# Designing a nanobody against an archaeal RelE/ParE toxin

The starting design is a nanobody (VHH) set against a type II toxin-antitoxin system RelE/ParE family toxin from Archaea. Structures and binding effects alike are computed, and none has been checked by experiment.

Target sequence: MTFTVTLASQPRKFIKKLSEPNLARVFKKLDALSSNPLPKGAKIVEGRREKTYRVRAGDIRILYTVFWEEKVVLISIIDRRPTAYR

Starting nanobody: QVQLQESGGGLVAAGGSLRLSCAASGNIDNILITGWYRQAPGKERELVASINEEGATDYADSVKGRFTISRDNAKNTVYLAMASLKPEDTAVYYCAARALESDDDDGWTFTPNYYWGQGTQVTVSS

Computed backbone of the complex, before any changes:
């Protein structure tokens, strides 16, 4: 079963800023969501209007909603949480 | 579709310089990032340098300070300037690009494409 992965505006803009190898990691994760929108390690994100899941590609998090009947994964946010400075 | 054409490879003495070129043609507006990879005999292909749409660059540690990636948008060409070449830099160098096809109907469907050039040999003699 294959889902259509759709990117909102913020994820597209974020992807344009990425360099390798982070771009490869994000692409691999998005491609995997098209085959299985609930992979091992996916977690529910609280406090969102819609039921939102989160997966990670390294230090990059990817937030998405699954439209099960339409077979669509809508990517709503892609961002990076910086690590503590040394 | 995107075609990538490399040029500028060859034989050079250690300490010398070369400039590789990667000319892109076709549906190039969807390219997000262009990079140079290399593969020495018996080794896996490795990233050497990349440049994204905004001009941000990344380099392998082994080439930092010696190699410079740049882009000429008017010619749709990405360059790899290689200085202070070492025998260890001997490899086939490949240009590669990641692209994301835009969806003209509704929203932005994730449809990635990956393109590779045919490779150009760089040989650094001692």
């Amino acid at each position: 079963m294959t889902f259509t992965v759709t990117l909102a505006s913020q994820p597209r803009k974020f992807i344009k800023k990425l360099s390798e190898p982070n771009l490869a990691r994000v692409f691999k994760k998005l491609d995997a969501l098209s085959s299985n929108p609930l992979p091992k390690g996916a977690k529910i994100v609280e406090g969102r209007r819609e039921k939102t899941y989160r997966v990670r590609a390294g230090d990059i998090r990817i937030l998405y909603t699954v439209f099960w009947e339409e077979k669509v994964v809508l990517i709503s946010i892609i961002d990076r949480r910086p690590t503590a400075y040394r | 579709q995107v075609q990538l054409q490399e040029s500028g490879g060859g034989l050079v003495a250690a300490g010398g310089s070369l400039r590789l070129s990667c000319a892109a043609s076709g549906n190039i507006d969807n390219i997000l990032i262009t990079g140079w990879y290399r593969q020495a005999p018996g080794k896996e292909r490795e990233l050497v340098a990349s440049i994204n749409e905004e001009g941000a660059t990344d380099y392998a540690d082994s080439v930092k300070g010696r190699f410079t990636i740049s882009r000429d948008n008017a010619k749709n060409t990405v360059y790899l300037a290689m200085a202070s070449l070492k025998p260890e830099d001997t490899a086939v160098y490949y240009c590669a690009a990641r692209a994301l096809e835009s969806d003209d109907d509704d929203g932005w469907t994730f449809t990635p494409n990956y393109y590779w050039g045919q490779g150009t040999q760089v040989t650094v003699s001692s």

Numbering is sequential along each chain, without an antibody scheme. Residues belong to the binder unless marked as the target's.

In CDR3, W108 and F110 pair backbone to backbone with target strand residues L7 and V5. R98 forms a salt bridge with target E20 and lies along the following helix, where L32 of CDR1, F110, P112 and Y114 also meet target F27. N52 of CDR2 hydrogen-bonds to the backbone of target K17 and L18. Each step is compared with the running best, initially this design.

## The CDR3 strand and the CDR1 edge

What happens when W108Y and T109I are made together? The pair is computed to be unfavorable, and the start remains the running best. W108 lies against target R12, while T109 only grazes the target strand. The smaller ring may cover R12 less well, but the variant has no reliable pose to show it.

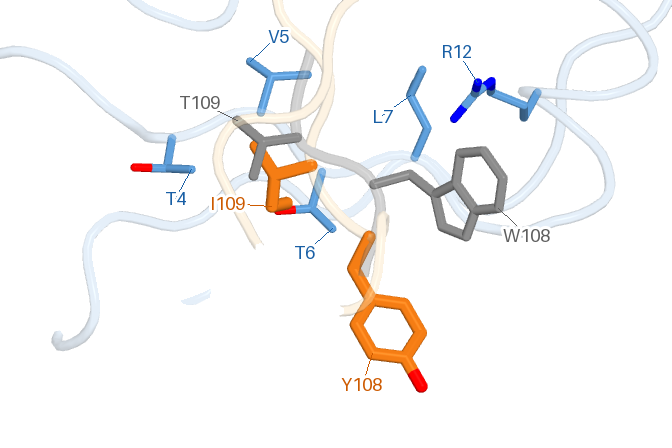
W108Y and T109I, laid onto the earlier pose, near target T4–L7 and R12, with old side chains gray, new ones orange and target residues blue. Each close-up shows one of several predicted models, with close polar atoms joined by dashes; a bond that most other predictions lack is treated as absent in the text.

How do I33V, A99T and D106N fare? They are computed to be favorable and become the running best. The shorter V33 still meets target E20 and L23 but leaves target S19, to which S50 gains a hydrogen bond. Positions 99 and 106 make little or no contact, and no single change can take the credit.

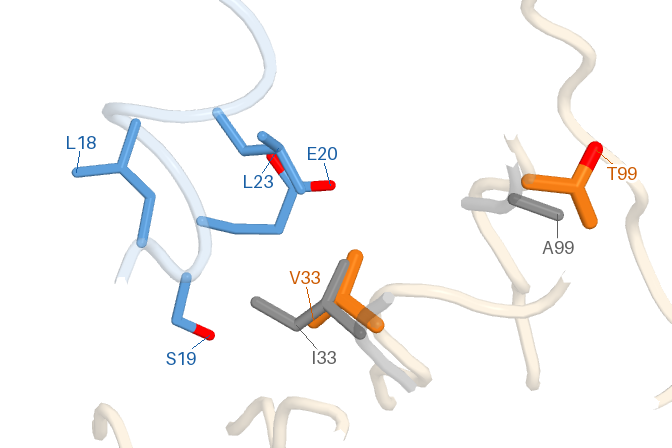
I33V and A99T with target L18, S19, E20 and L23.

What about V33I with D103L and D104S? This step is computed to be unfavorable and is dropped. Isoleucine reaches target S19 again, and S50 loses its bond there, suggesting that the extra carbon crowds this loop. Positions 103 and 104 make no lasting contact, though losing their charges could also matter.

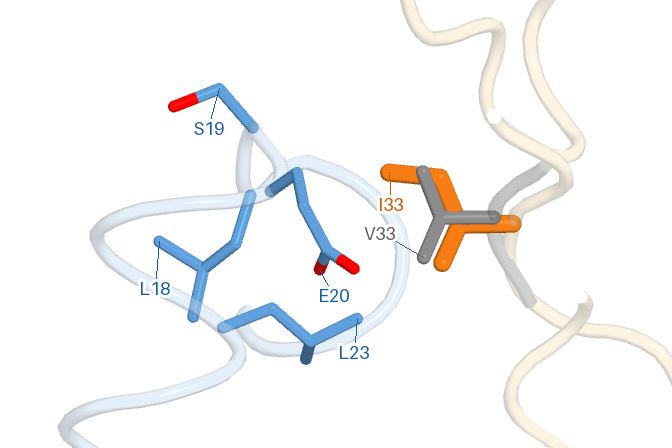
V33I with target L18, S19, E20 and L23.

## CDR2 and the target loop

What do D58Y and G107T do? Together they are computed to be favorable, and both join the running best. Y58 rests on target E20 and P21, which aspartate only brushed. An aromatic ring plausibly suits the proline and removes a negative charge near the glutamate. Framework L47 also reaches target P21, and S50 bonds to the backbone of target E20. T107 stays peripheral.

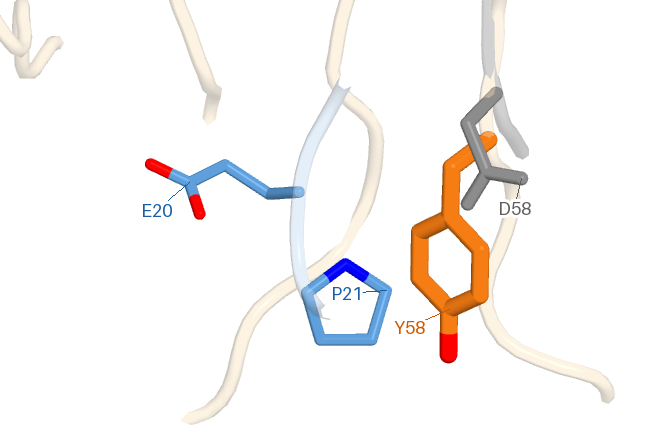
D58Y with target E20 and P21.

How does the design respond to I51L, E54D and Y58I? The combination is computed to be strongly unfavorable and is discarded. It alters a residue skimming target S19, shortens one lying on target K17 and removes the ring from target P21. With no dependable pose, the cause stays open.

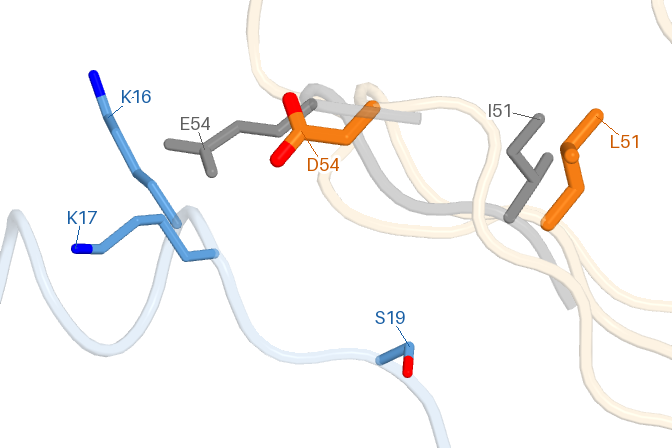
E54D and I51L with target K16, K17 and S19.

What follows from Y58D and S102V? The result is computed to be unfavorable, so Y58 and S102 stay. Aspartate again only brushes the loop, and L47 loses target P21. Since position 102 hardly reaches the target, this supports a role for tyrosine in the earlier gain, without isolating it.

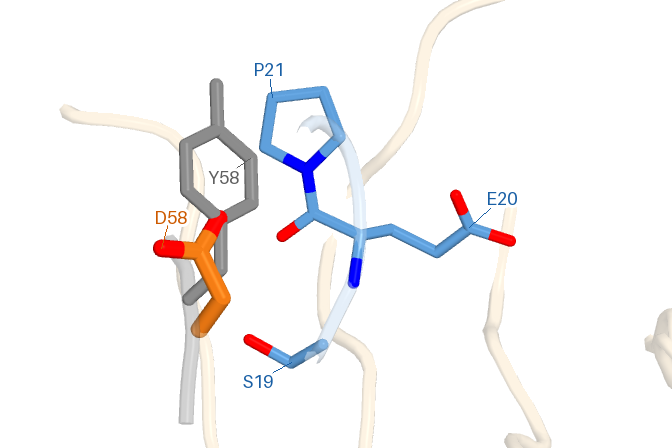
Y58D with target S19, E20 and P21.

## Where the loop meets the helices

What is the effect of E53D with R98Q? The pair is computed to be strongly unfavorable and is set aside. D53 gains a salt bridge to target K16, but neutral Q98 loses the one to target E20, along with contact with target L23 and A24. Arginine's charge and reach probably both matter.

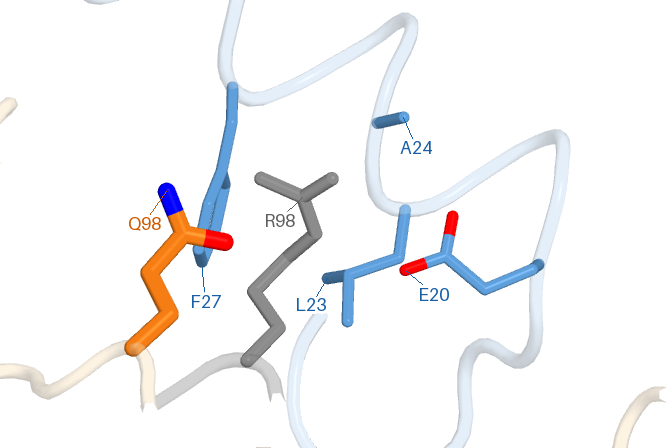
R98Q with target E20, L23, A24 and F27.

How do L32R, I51M and Y58N turn out? They are computed to be strongly unfavorable, leaving the running best as it was. L32 sits against target L23 and F27, a nonpolar patch likely to suit a charge poorly, and Y58 loses its ring. The pose is uncertain, so neither explanation is established.

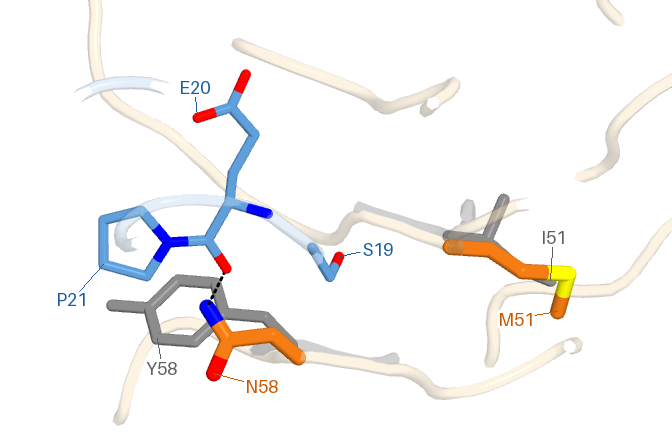
Y58N and I51M with target S19, E20 and P21.

And L32Y with I51V? These too are computed to be strongly unfavorable and are not kept. Tyrosine may be too bulky or polar for leucine's place on target L23 and F27. However, no trustworthy pose emerges, and I51 might support CDR2 despite its slight contact with the target.

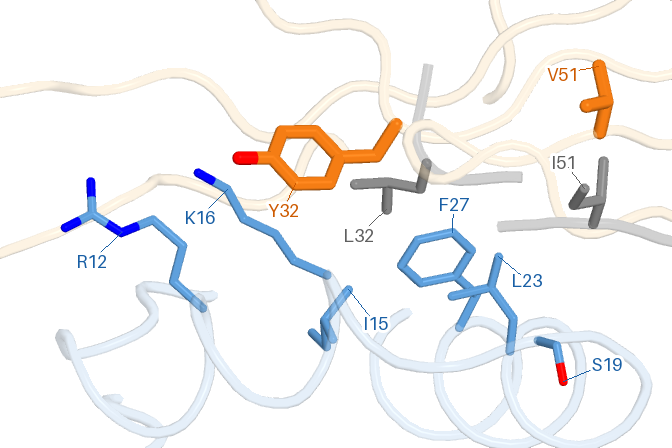
L32Y and I51V with target R12, I15, K16, S19, L23 and F27.

What comes of N52G, Y58K and P112A? The trio is computed to be strongly unfavorable and is dropped. Glycine cannot supply N52's side-chain bonds to the backbone of target K16, K17 and L18. The rings against target P21 and F27 go too, and without a settled pose the losses cannot be separated.

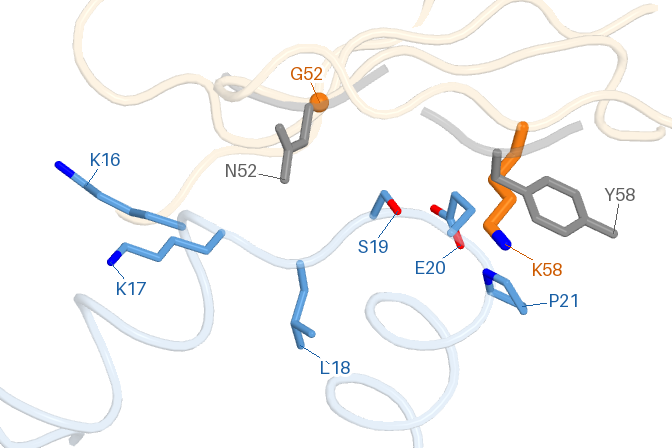
N52G and Y58K with target K16 through P21.

What if the changes are S50N, N52L and Y58V? This step is computed to be strongly unfavorable, and none is retained. S50 and N52 both hydrogen-bond to the target loop. Leucine has about asparagine's size without its polar group, while N50 may crowd the loop. Lacking a reliable pose, these remain inferences.

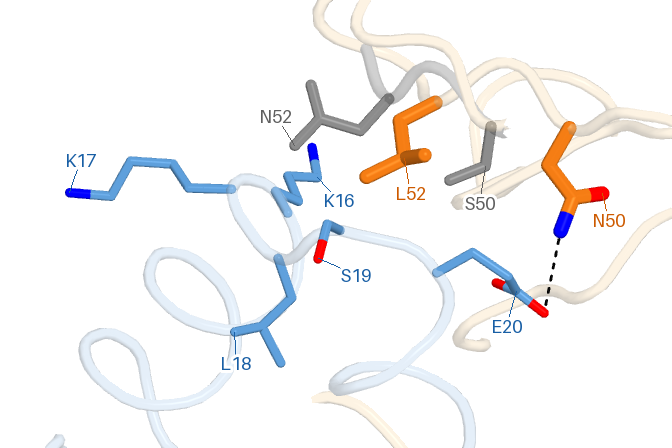
N52L and S50N with target K16 through E20.

How do A56Y and R98W compare with the running best? They are computed to be strongly unfavorable and are discarded. W98 covers the same helix residues and hydrogen-bonds to target E20, but cannot form a salt bridge. Y56 adds little contact, and S50 and N52 each lose a bond to the target backbone. Covering the helix is apparently not enough.

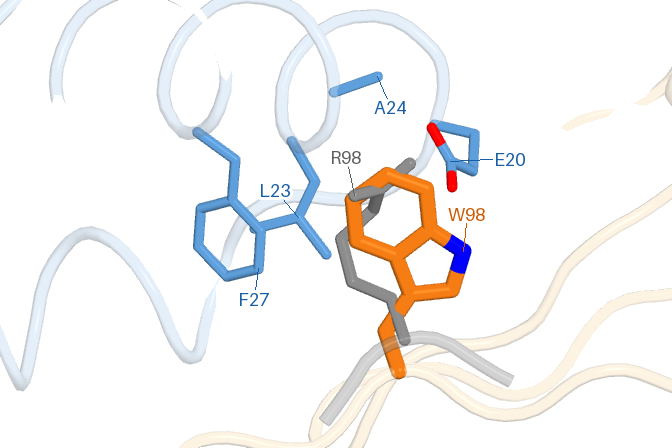
R98W with target E20, L23, A24 and F27.

What results from L32F, N52Y and T99S? The set is computed to be strongly unfavorable and goes no further. Large rings replace the leucine on target F27 and the asparagine holding the target loop, while position 99 is marginal. Crowding is plausible, though the model finds no convincing pose.

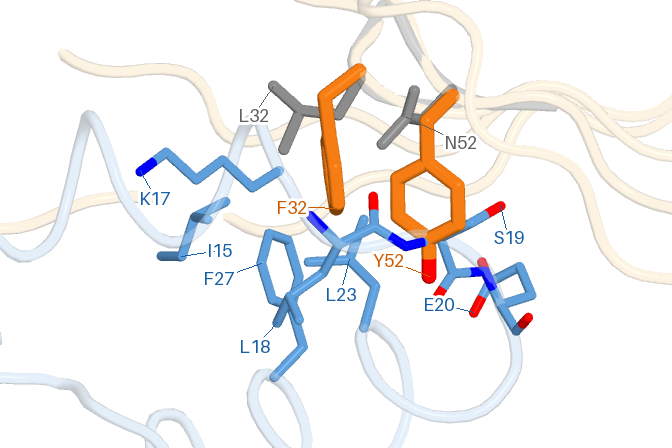
N52Y and L32F, laid onto the earlier pose, with target I15, K17–E20, L23 and F27.

What do E54W and A56Y bring? They are computed to be strongly unfavorable, so the running best stands. W54 stays on target K17 and bonds to the backbone of target K16, but N52 loses its own bond there, as S50 does with the backbone of target E20. The added bulk may shift CDR2, and the charge beside target K17 is gone.

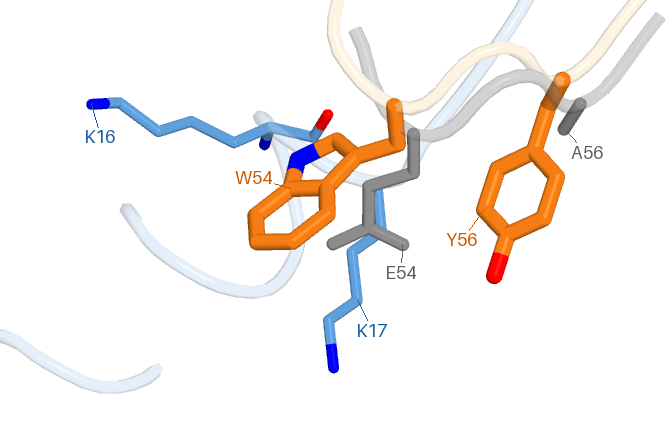
E54W and A56Y with target K16 and K17.

## CDR3 across the helix and strand

What is the outcome of Y58W, R98M and F110Y? Together they are computed to be strongly unfavorable and are left behind. Y110 keeps the strand pairing and adds hydrogen bonds to target D31 and the backbone of target F27. However, W58 loses target P21, and M98 keeps only target F27. Those losses may mask whatever the new hydroxyl contributes.

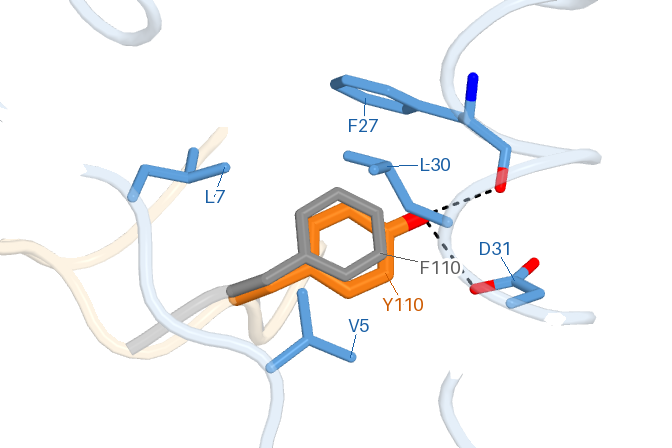
F110Y with target V5, L7, F27, L30 and D31.

How about T99Y and Y114H? The pair is computed to be favorable and becomes the running best. Y99 only skims target F27, and H114 has no lasting contact, so direct contacts do not explain the gain. Elsewhere, L32 trades target L23 for target I15, L100 settles on target R12 and I15, and V33 leaves target S19 and E20. The changes may act by reseating the loops.

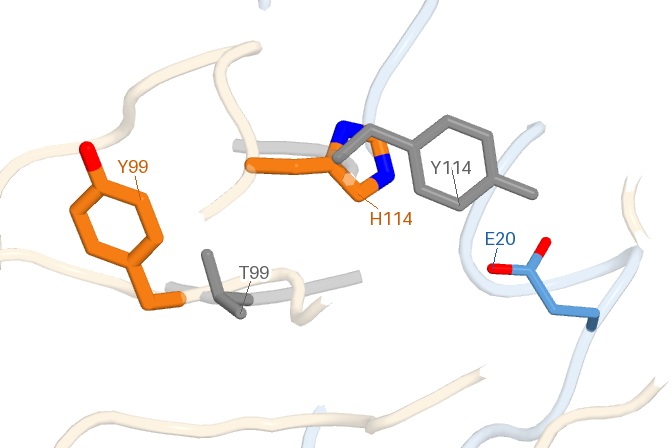
T99Y and Y114H with target E20.

What happens with A56V and F110L? They are computed to be strongly unfavorable and are dropped. L110 keeps the backbone bond to target V5 but no longer reaches target D31, and V56 merely grazes target S19. New links from N30 to target R12 and from E53 to target K16 apparently do not compensate.

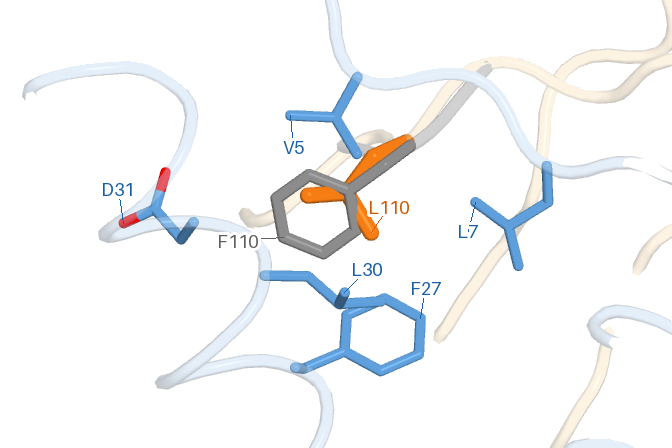
F110L with target V5, L7, F27, L30 and D31.

How does F110L fare alongside T109V? This pairing is computed to be unfavorable and is not adopted. V109 gains contact with target T4 and E53 bridges to target K16, but leucine again falls short of target D31, and N52 loses its bond to target K17. Leucine probably fills the space between strand and helix less fully.

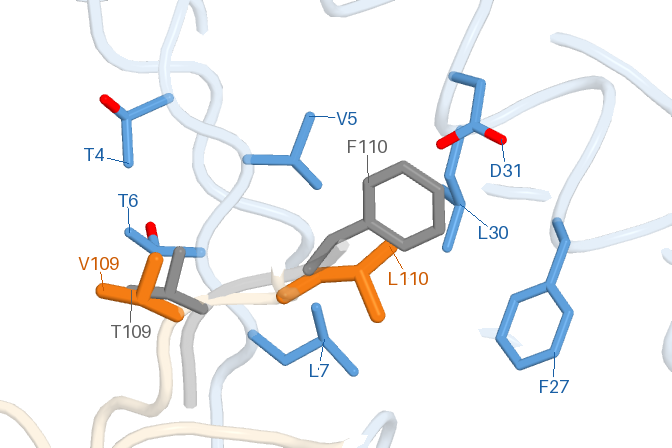
F110L and T109V with target T4–L7, F27, L30 and D31.

And F110L with E54R? The step is computed to be strongly unfavorable, leaving the running best unchanged. L110 loses side-chain contact with target V5 and D31, and R98 loses its salt bridge. R54 still meets target K17, where like charges may repel. The recurring result implicates F110L, although it is never tried alone.

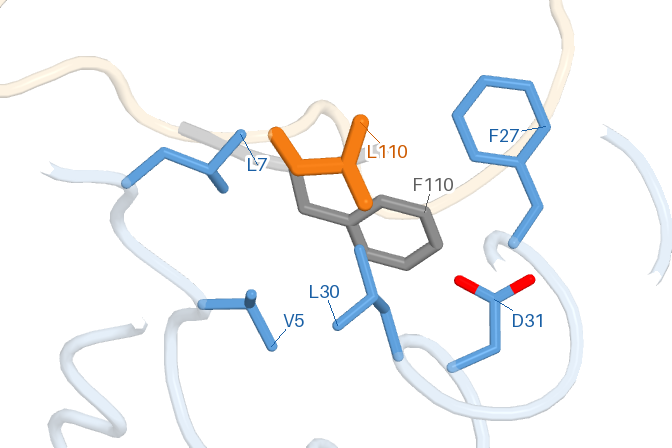
F110L with target V5, L7, F27, L30 and D31.

## The resulting interface

The overall best carries I33V, D58Y, A99Y, D106N, G107T and Y114H. It is computed to be strongly favorable relative to the start, with a confidently modelled interface in which N106 hydrogen-bonds to target S9 and T107 rests on target T6.

Final nanobody: QVQLQESGGGLVAAGGSLRLSCAASGNIDNILVTGWYRQAPGKERELVASINEEGATYYADSVKGRFTISRDNAKNTVYLAMASLKPEDTAVYYCAARYLESDDDNTWTFTPNHYWGQGTQVTVSS

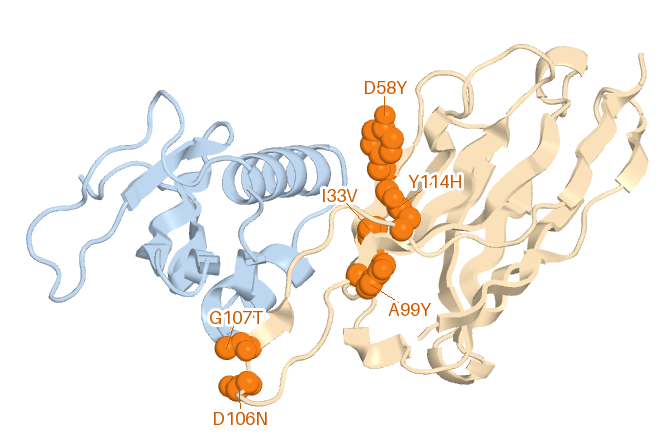
The whole final complex, with the target pale blue, the binder pale orange and side chains that differ from the start as orange spheres.

Because changes always come in groups, the preferences at single positions are inferred. Along the target strand, the predictions favor backbone pairing through W108 and F110, with the phenylalanine ring wedged against target V5, F27, L30 and D31. On the helices they favor medium-sized nonpolar side chains at L32 and L100, and the long, positive R98 to reach target E20. Around the target loop they favor compact V33, small polar S50 and N52, acidic E54 beside target K17, and tyrosine at 58 over target E20.

They argue against neutralizing R98, shrinking F110, putting charge or rings at 32, replacing N52, or adding bulk at 54 and 56. An extra hydrogen bond or salt bridge is not predicted to help when it comes with the loss of these central contacts.